Interviewer: The target is an SCP2 domain-containing protein from Chloroflexota: MDELNVQTLMTLLPQVFLPEQARGIAAVINFDLAGDGGGEWTVTIRNQSCTAVAGKSVSPDLSLAAKAHDILEIFSGRLDPTRALLFGKLRMTGDMRLAMRLAELFDTHDPRLRQWKK

The starting binder is an antibody Fv: VH: QVQLVQSGAEVKKPGSSVKVSCKASGGDSDNGYIGWVRQAPGQGLEWVGSVFPFIGLPNYARKFQGRVTITADKSSNIAYMELTSLRFEDTAVYYCARREHEYEKIGDNWHRKLKMVWGQGTTVTVSS VL: QSALTQPPSASGSPGQSVTISCTGTYNDVRIYDYLSWYQQHAGKVPKLMIFEDTKRASGVPDRFSGSKSGNTASLTVSGLQAEDEADYYCSSYASDGFTQVFGGGTKLTVL

In silico complex, binder last:
């Protein structure tokens, strides 16, 4: 699997999700991804499980906006999320306490995420 | 419309500490970045460190590691830079600066512009 | 550690063009699209002129332009005016991606 796209990423998120880190977390997260291969997605975390579906929730706890390419770089470990914020490649709005905890909820070192090559 | 107002000038003895505040008014973005830059008399600009206020995640220049603490209080829109174990060479004007991106969606693309605002500077003088 | 080298001074007559260079010690300037230029008049706070190598900040006249070739960035001021007399600093980020680096500054004199 030499290419990761947004569709593949959203399929993988539930599989790289870390249930033990999600105790007491309930969250609805919108992704608004621009450019080629982009789209709108909802990631839901509830009862220590994770789903990802196409479409945007009307009542998210957190919204993330980025180019599709940049979000893939973040999840593959090639772009640091804080650096992405610094240079405007990632925008976050909503529950910032939840945003701080998101990095702990997914195993971004999983080989399936890191197999993506530029 | 965004303004950064810094605390007033300070005169300090060697070995003491200083805490400079930087209050944002008129600002609106939670994605802002606060940087701290100093300028010694007759010298160039030198980066001290930074923080993303809503994350509370600081970064420091190596030369200041262990002596500087940068924090932010998001509820009051105030950032702080504290420098300890002051030396004569720490005499400088200390600036805060806020880096923000404005976003506009045109079609299915995001366009961004950079907005940057500087505080008026805080003179810190270290003398015996 | 990255360093940005600028000439200490530059000068030109009104109406002329002046170019100020900014050269990295490593490939920092070539690899990253985040080089900025700042203007500082004596006794004033710095002002962002150019960001992301070539983009003019809001309110900056188009006679200010930024460019990059190899590991050298350049600020060009065309149609030089007396008010352009100031110190000019380039800035970029070190290889760690978070440490900001400033050049030593260039004093631009308008003759």
């Amino acid at each position: 699997m030499d290419e990761l796209n947004v569709q593949t990423l959203m399929t993988l998120l539930p599989q790289v999700f870390l249930p033990e880190q999600a105790r007491g977390i309930a969250a609805v997260i919108n992704f608004d991804l621009a450019g080629d291969g982009g789209g709108e997605w909802t990631v839901t975390i509830r009862n220590q499980s994770c789903t990802a579906v196409a479409g945007k929730s009307v009542s998210p706890d957190l919204s993330l906006a980025a180019k599709a390419h940049d979000i893939l770089e973040i999840f593959s470990g090639r772009l640091d999320p804080t650096r992405a914020l610094l240079f405007g490649k990632l925008r976050m709005t909503g529950d910032m306490r939840l945003a701080m905890r998101l990095a702990e909820l997914f195993d971004t070192h999983d080989p399936r995420l890191r197999q993506w090559k530029k | 419309q965004v303004q950064l107002v810094q605390s007033g000038a300070e005169v300090k003895k060697p070995g003491s500490s200083v805490k400079v505040s930087c209050k944002a008014s008129g600002g609106d973005s939670d994605n802002g970045y606060i940087g701290w830059v100093r300028q010694a008399p007759g010298q160039g600009l030198e980066w001290v460190g930074s923080v993303f206020p809503f994350i509370g995640l600081p970064n420091y220049a190596r030369k200041f590691q262990g002596r500087v603490t940068i924090t932010a209080d998001k509820s009051s829109n105030i950032a702080y830079m504290e420098l300890t174990s002051l030396r004569f060479e720490d005499t400088a004007v200390y600036y805060c600066a806020r880096r923000e991106h404005e976003y506009e969606k045109i079609g299915d693309n995001w366009h961004r512009k950079l907005k940057m605002v500087w505080g008026q500077g805080t003179t810190v003088t270290v003398s015996s | 550690q990255s360093a940005l080298t600028q000439p200490p001074s530059a000068s030109g007559s009104p109406g002329q063009s002046v170019t100020i260079s900014c050269t990295g010690t490593y490939n920092d300037v070539r690899i990253y699209d985040y080089l900025s230029w700042y203007q500082q008049h004596a006794g004033k706070v710095p002002k962002l002129m150019i960001f992301e190598d070539t983009k003019r900040a809001s309110g900056v006249p188009d006679r200010f332009s930024g460019s990059k070739s190899g590991n050298t960035a350049s600020l060009t001021v065309s149609g030089l005016q007396a008010e352009d007399e100031a110190d000019y600093y380039c800035s970029s980020y070190a290889s760690d991606g978070f440490t900001q680096v400033f050049g030593g500054g260039t004093k631009l004199t308008v003759l």

With each chain numbered sequentially, where do they meet?

Designer: The site centres on target residues Thr82 to Met92, running from a helix bearing Leu86 and Phe87 through a loop at Gly88 into a strand. Target Ala34, Gly35, Ala65, Met96 and Met100 flank it. Every structure here, and every verdict on whether binding rises, falls or holds, is computed rather than measured.

Interviewer: What does heavy-chain H101Y+W110Y do to binding?

Designer: It enhances predicted binding and becomes the incumbent, the design we build on. In CDR-H3, Tyr101 lies against target Phe87 and Gly88, as histidine did. Heavy-chain Tyr110 keeps target Ala34 but trades Asp32 and Ala65 for Ala66. Heavy-chain Asp30 also reaches target Met96, and heavy-chain Tyr103 hydrogen-bonds to the target Lys89 backbone. Neither replacement can be credited alone.

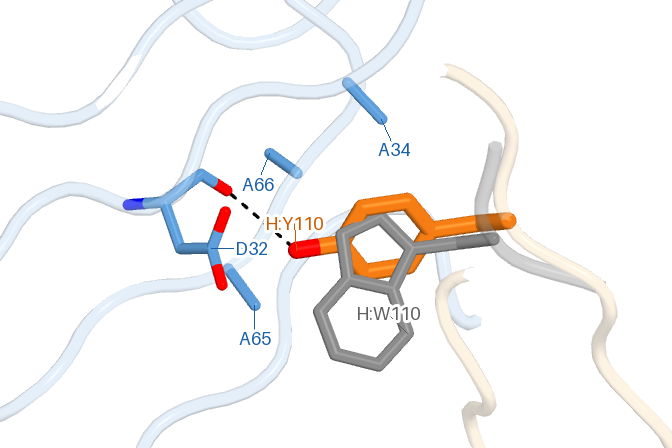
Heavy-chain W110Y beside target Asp32, Ala34, Ala65 and Ala66, with the old side chain gray, the new orange and the target blue. These views use one predicted model apiece and draw its polar contacts as dashes; only those that persist from model to model count as bonds in the text.

Interviewer: True or false: heavy-chain D108N would outperform the incumbent.

Designer: False, they are predicted to tie, so the incumbent stays. Both residues bond to target Gly35 backbone to backbone, which needs no particular side chain. Asparagine adds packing there, while heavy-chain Tyr103 loses its bond to target Lys89.

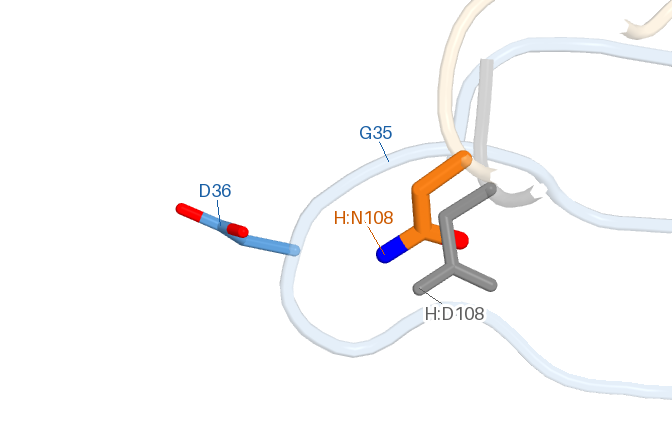
Heavy-chain D108N beside target Gly35 and Asp36.

Interviewer: Would binding suffer with heavy-chain Y103W?

Designer: No, it is predicted to improve, and the replacement is kept. Tyrosine hydrogen-bonds to the backbone of target Gly88, Lys89 and Leu90. Tryptophan retains only the Gly88 bond but spreads across target Ala65, Ala66, Lys89, Leu90 and Arg91. The larger ring's coverage apparently outweighs the lost bonds.

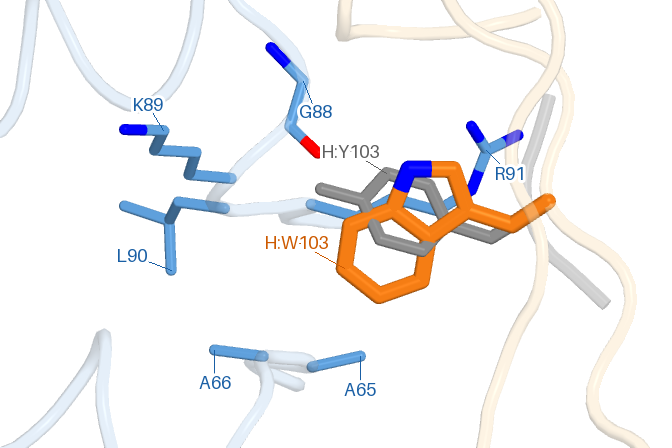
Heavy-chain Y103W among target Ala65, Ala66 and Gly88 to Arg91.

Interviewer: On this background, does heavy-chain D108N hold the target more tightly?

Designer: Seemingly yes, by prediction, and it joins the incumbent. Here aspartate only grazes target Gly35, whereas asparagine restores the backbone bond, although heavy-chain Trp103 loses its bond to target Gly88. The earlier tie may reflect there being no bond to restore.

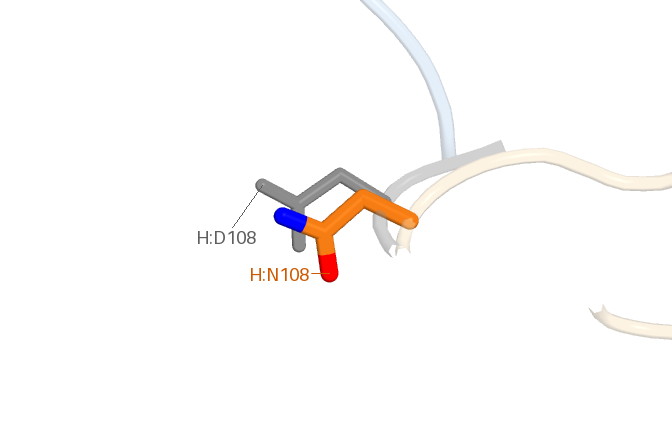
Heavy-chain D108N, with no target residue close enough to draw.

Interviewer: Is heavy-chain K105Y+Y110H likely to gain or lose affinity?

Designer: It is predicted to lose affinity and is dropped. Heavy-chain Lys105's salt bridge to target Asp32 disappears, and tyrosine finds no lasting partner. Heavy-chain His110 rests on target Lys67, giving up its predecessor's hydrogen bond to Asp32 and packing on Ala34. Heavy-chain Arg99 and Asn108 also lose bonds to the target backbone, so the blame may be shared.

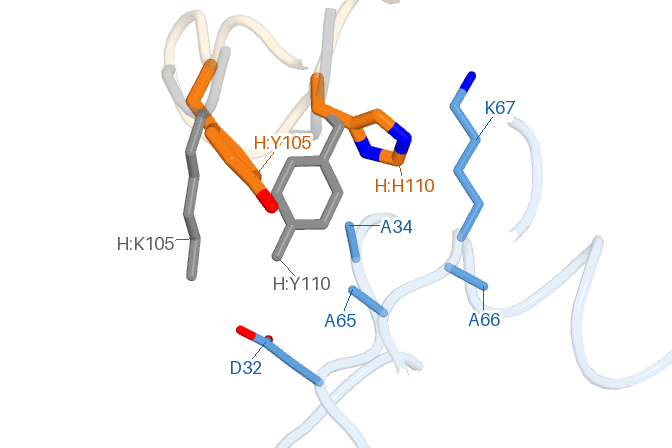
Heavy-chain K105Y+Y110H near target Asp32, Ala34 and Ala65 to Lys67.

Interviewer: How would you describe the impact of heavy-chain Y101L?

Designer: Strongly negative in the prediction, so tyrosine stays. Leucine still touches target Gly88 but loses Phe87. This step isolates the position and suggests that being hydrophobic is insufficient: an aromatic ring probably offers the reach and flat face that phenylalanine favors.

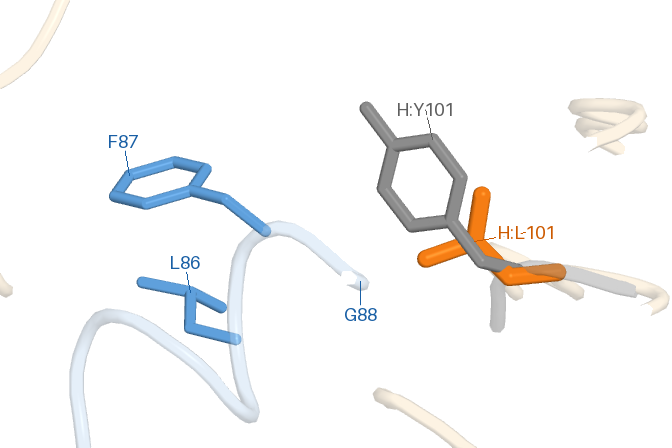
Heavy-chain Y101L beside target Leu86, Phe87 and Gly88.

Interviewer: Explain what heavy-chain G32P does.

Designer: It leaves modelled binding about the same and is not kept. Neither residue at this CDR-H1 position steadily touches the target. Heavy-chain Asp30 picks up target Thr93, and heavy-chain Asn31 picks up target Leu85 and Met92, without evident benefit.

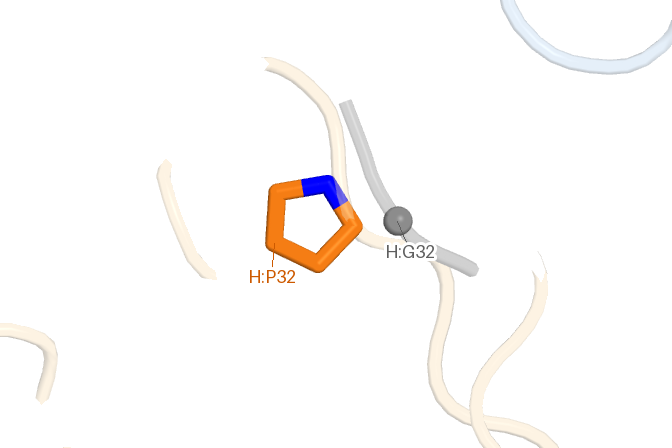
Heavy-chain G32P, with no target residue within drawing range.

Interviewer: True or false: heavy-chain Y101V+Y110N with light-chain F98D would beat the incumbent.

Designer: False, it is predicted to fall far short and is discarded. In the incumbent, heavy-chain Tyr101 covers target Phe87 and Gly88, heavy-chain Tyr110 engages target Asp32 and Ala34, and light-chain Phe98 lies on target Thr82 and Arg83. Removing these rings together plausibly strips away too much packing, but the variant cannot be placed reliably, so its contacts are unknown.

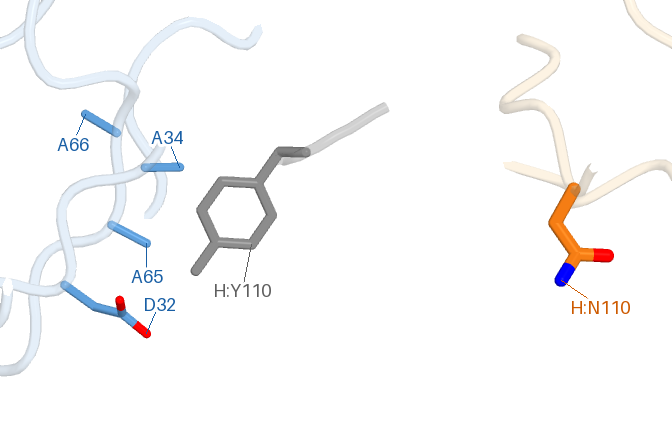
Heavy-chain Y110N, laid onto the earlier design's pose, near target Asp32, Ala34, Ala65 and Ala66.

Interviewer: If heavy-chain D28T were made, would binding suffer?

Designer: No, it is expected to hold steady, and the incumbent stands. Neither side chain has a stable target contact, so this CDR-H1 charge seems dispensable.

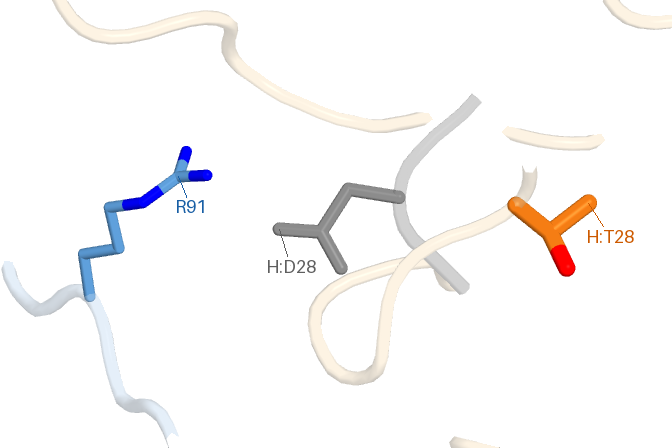
Heavy-chain D28T with target Arg91.

Interviewer: Does heavy-chain N31Y+W103E with light-chain G97Y grip more tightly?

Designer: Seemingly not; its predicted grip loosens greatly, and it is set aside. No dependable bound arrangement emerges. Beforehand, heavy-chain Asn31 touches target Arg91 and bonds to the Met92 backbone, while light-chain Gly97's backbone bonds to target Arg83. Tyrosines might crowd those spots, and charged glutamate is a poor substitute for tryptophan's broad surface, but these effects cannot be separated.

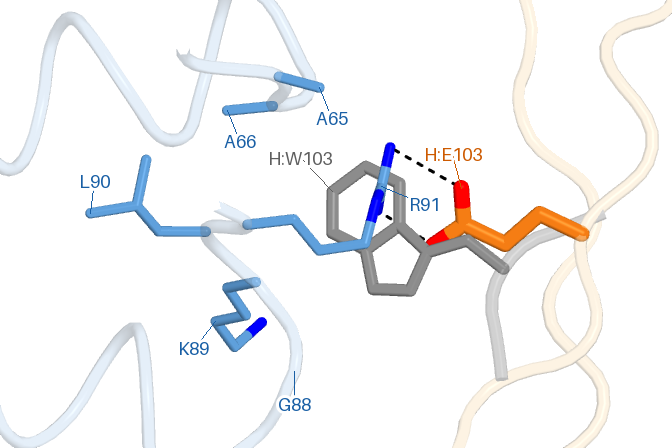
Heavy-chain W103E among target Ala65, Ala66 and Gly88 to Arg91.

Interviewer: Would heavy-chain D28E gain or lose affinity?

Designer: Likely neither; computed affinity holds, and aspartate remains. Glutamate carries the same charge farther out, yet likewise finds no steady partner on the target.

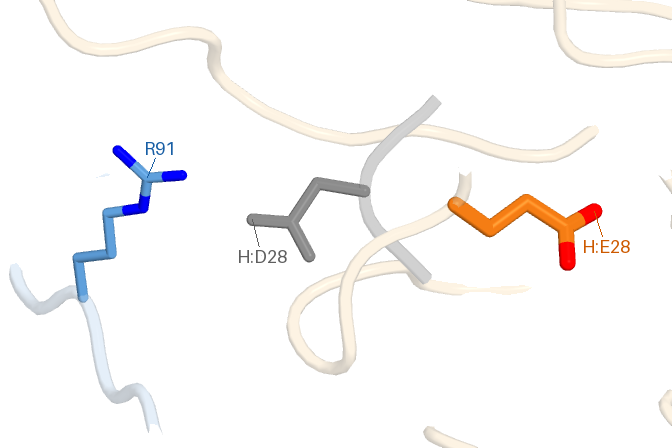
Heavy-chain D28E with target Arg91.

Interviewer: What is the impact of heavy-chain W103L+R112Y with light-chain G97I?

Designer: Very negative, the prediction says, so the incumbent stays. Leucine is much smaller than heavy-chain Trp103. Heavy-chain Arg112, despite sitting near positively charged target Lys67, bonds to the backbone of target Phe87 and Gly88, which tyrosine may not reproduce. Isoleucine could disturb light-chain Gly97's bond to target Arg83. With no trustworthy model of this complex, each remains a guess.

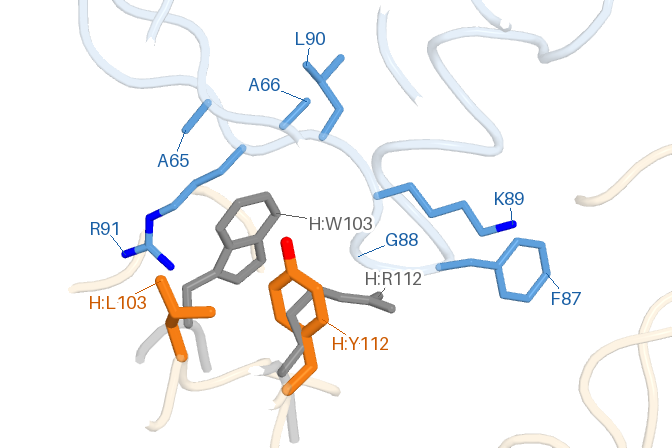
Heavy-chain W103L+R112Y, laid onto the earlier design's pose, near target Ala65, Ala66 and Phe87 to Arg91.

Interviewer: What does heavy-chain G56D+H111K with light-chain Y32L do?

Designer: It enhances predicted binding and becomes the incumbent. None of these positions steadily touches the target before or after, so the effect is presumably indirect. Heavy-chain Trp103 regains its bond to target Gly88 but leaves Lys89 and Leu90. Heavy-chain Asn109 and Arg112 settle against target Gly35 and Lys89 respectively, while heavy-chain Lys105 loses its salt bridge. These mixed shifts do not clearly explain the gain.

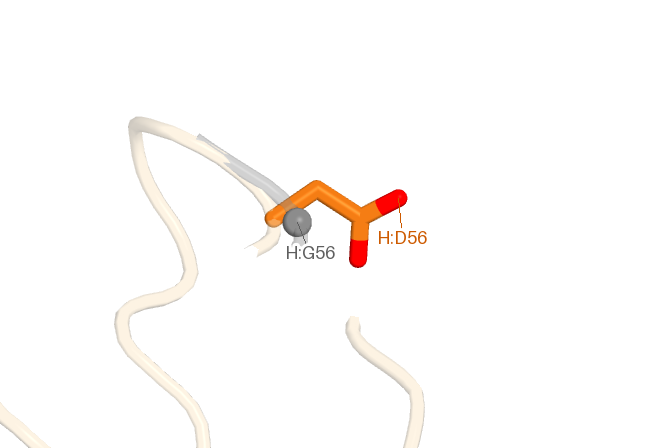
Heavy-chain G56D, with no target residue near enough to show.

Interviewer: True or false: heavy-chain R99Q would outperform the incumbent.

Designer: False, the prediction is a tie, and arginine stays. It now only brushes target Leu86 and Phe87, whereas glutamine hydrogen-bonds to the Leu86 backbone. That bond may merely repay the cost of displacing water.

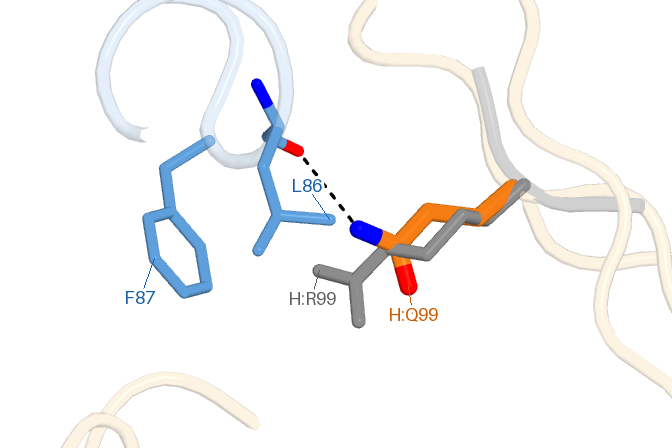
Heavy-chain R99Q beside target Leu86 and Phe87.

Interviewer: Would binding suffer under heavy-chain Y33P+F52I with light-chain R30K?

Designer: Yes, predicted binding suffers badly, and none is kept. Heavy-chain Pro33 still touches target Leu86. In CDR-H2, however, Phe52 spans target Thr82, Leu85 and Leu86, while isoleucine scarcely reaches Thr82. Light-chain Lys30 loses arginine's contact with target Arg83, and heavy-chain Asn109 leaves target Gly35. Uncovering the leucines is a plausible cause, though proline could also strain its loop.

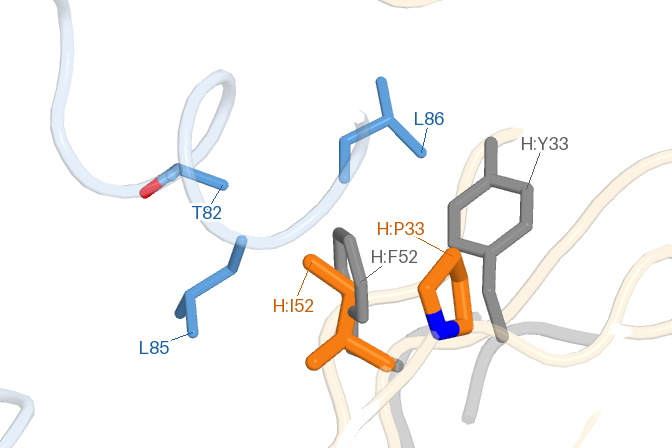
Heavy-chain Y33P+F52I beside target Thr82, Leu85 and Leu86.

Interviewer: Does light-chain R30Y hold on more tightly?

Designer: Seemingly not; its modelled grip stays similar, so the incumbent remains. Light-chain Arg30 leans on target Arg83 despite their like charges, and tyrosine gives up that contact, perhaps shedding packing and repulsion in equal measure. Heavy-chain Arg99 gains packing on target Leu86, while heavy-chain Arg112 leaves target Lys89.

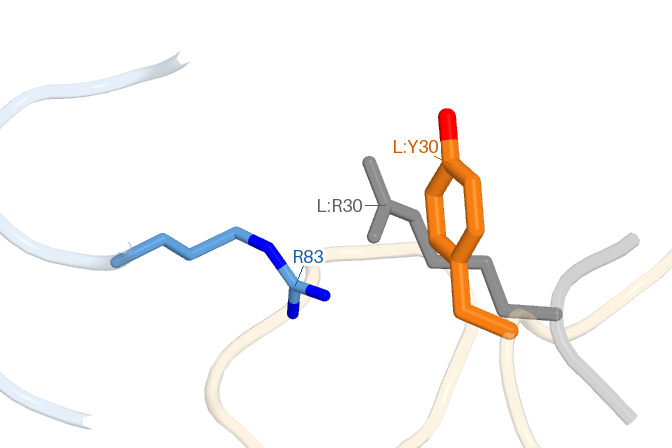
Light-chain R30Y with target Arg83.

Interviewer: Assess whether light-chain R30W+Y93I gains or loses affinity.

Designer: It is expected to lose affinity and is not adopted. Light-chain Trp30 loses target Arg83, and in CDR-L3, Ile93 keeps target Phe87 but loses tyrosine's contact with Leu86. Since R30Y tolerates losing that arginine contact, suspicion leans toward Y93I, though it is not tested alone.

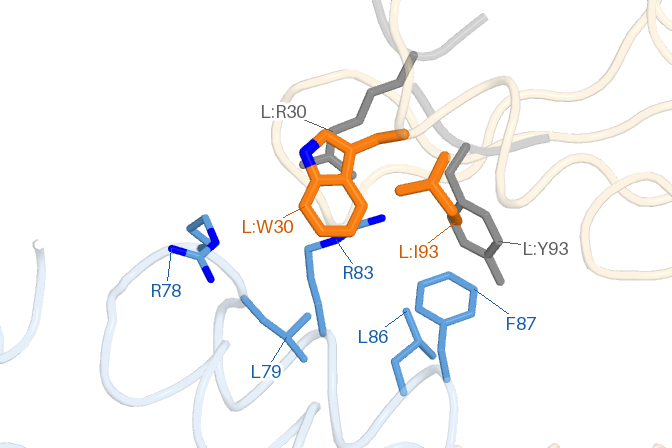
Light-chain R30W+Y93I near target Arg83, Leu86 and Phe87.

Interviewer: Which design comes out best overall?

Designer: The one carrying heavy-chain G56D+H101Y+Y103W+D108N+W110Y+H111K and light-chain Y32L. It is predicted to bind far better than the start, with moderate confidence in its modelled interface. Its sequence is: VH: QVQLVQSGAEVKKPGSSVKVSCKASGGDSDNGYIGWVRQAPGQGLEWVGSVFPFIDLPNYARKFQGRVTITADKSSNIAYMELTSLRFEDTAVYYCARREYEWEKIGNNYKRKLKMVWGQGTTVTVSS VL: QSALTQPPSASGSPGQSVTISCTGTYNDVRILDYLSWYQQHAGKVPKLMIFEDTKRASGVPDRFSGSKSGNTASLTVSGLQAEDEADYYCSSYASDGFTQVFGGGTKLTVL

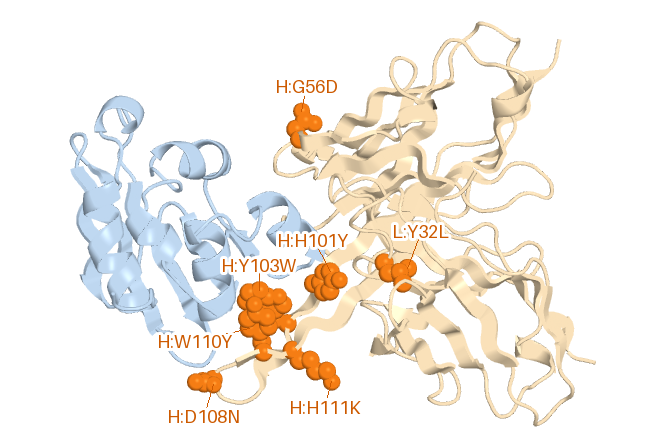
The whole final complex, with the target pale blue, the binder pale orange and side chains differing from the start as orange spheres.

Interviewer: What does this target want from a binder?

Designer: The predictions favor aromatic rings around target Leu85, Leu86 and Phe87. The clearest case is heavy-chain Tyr101, with less direct support for heavy-chain Phe52 and light-chain Tyr93. They also favor a broad tryptophan at heavy-chain 103, between target Ala65 and Arg91.

Around that core, the preferred design bonds to the target backbone through heavy-chain Asn31, Asn108, Tyr110 and Arg112, with Asn108 helping only once Trp103 is present. Target Arg83 meets a salt bridge from light-chain Asp33, the backbone of light-chain Gly97 and the ring of light-chain Phe98.

Heavy-chain positions 28, 32 and 99 and light-chain 30 tolerate the single replacements tried, without benefit. What the predictions disfavor is exchanging the core's aromatic rings for smaller aliphatic or charged side chains, even when part of the contact survives.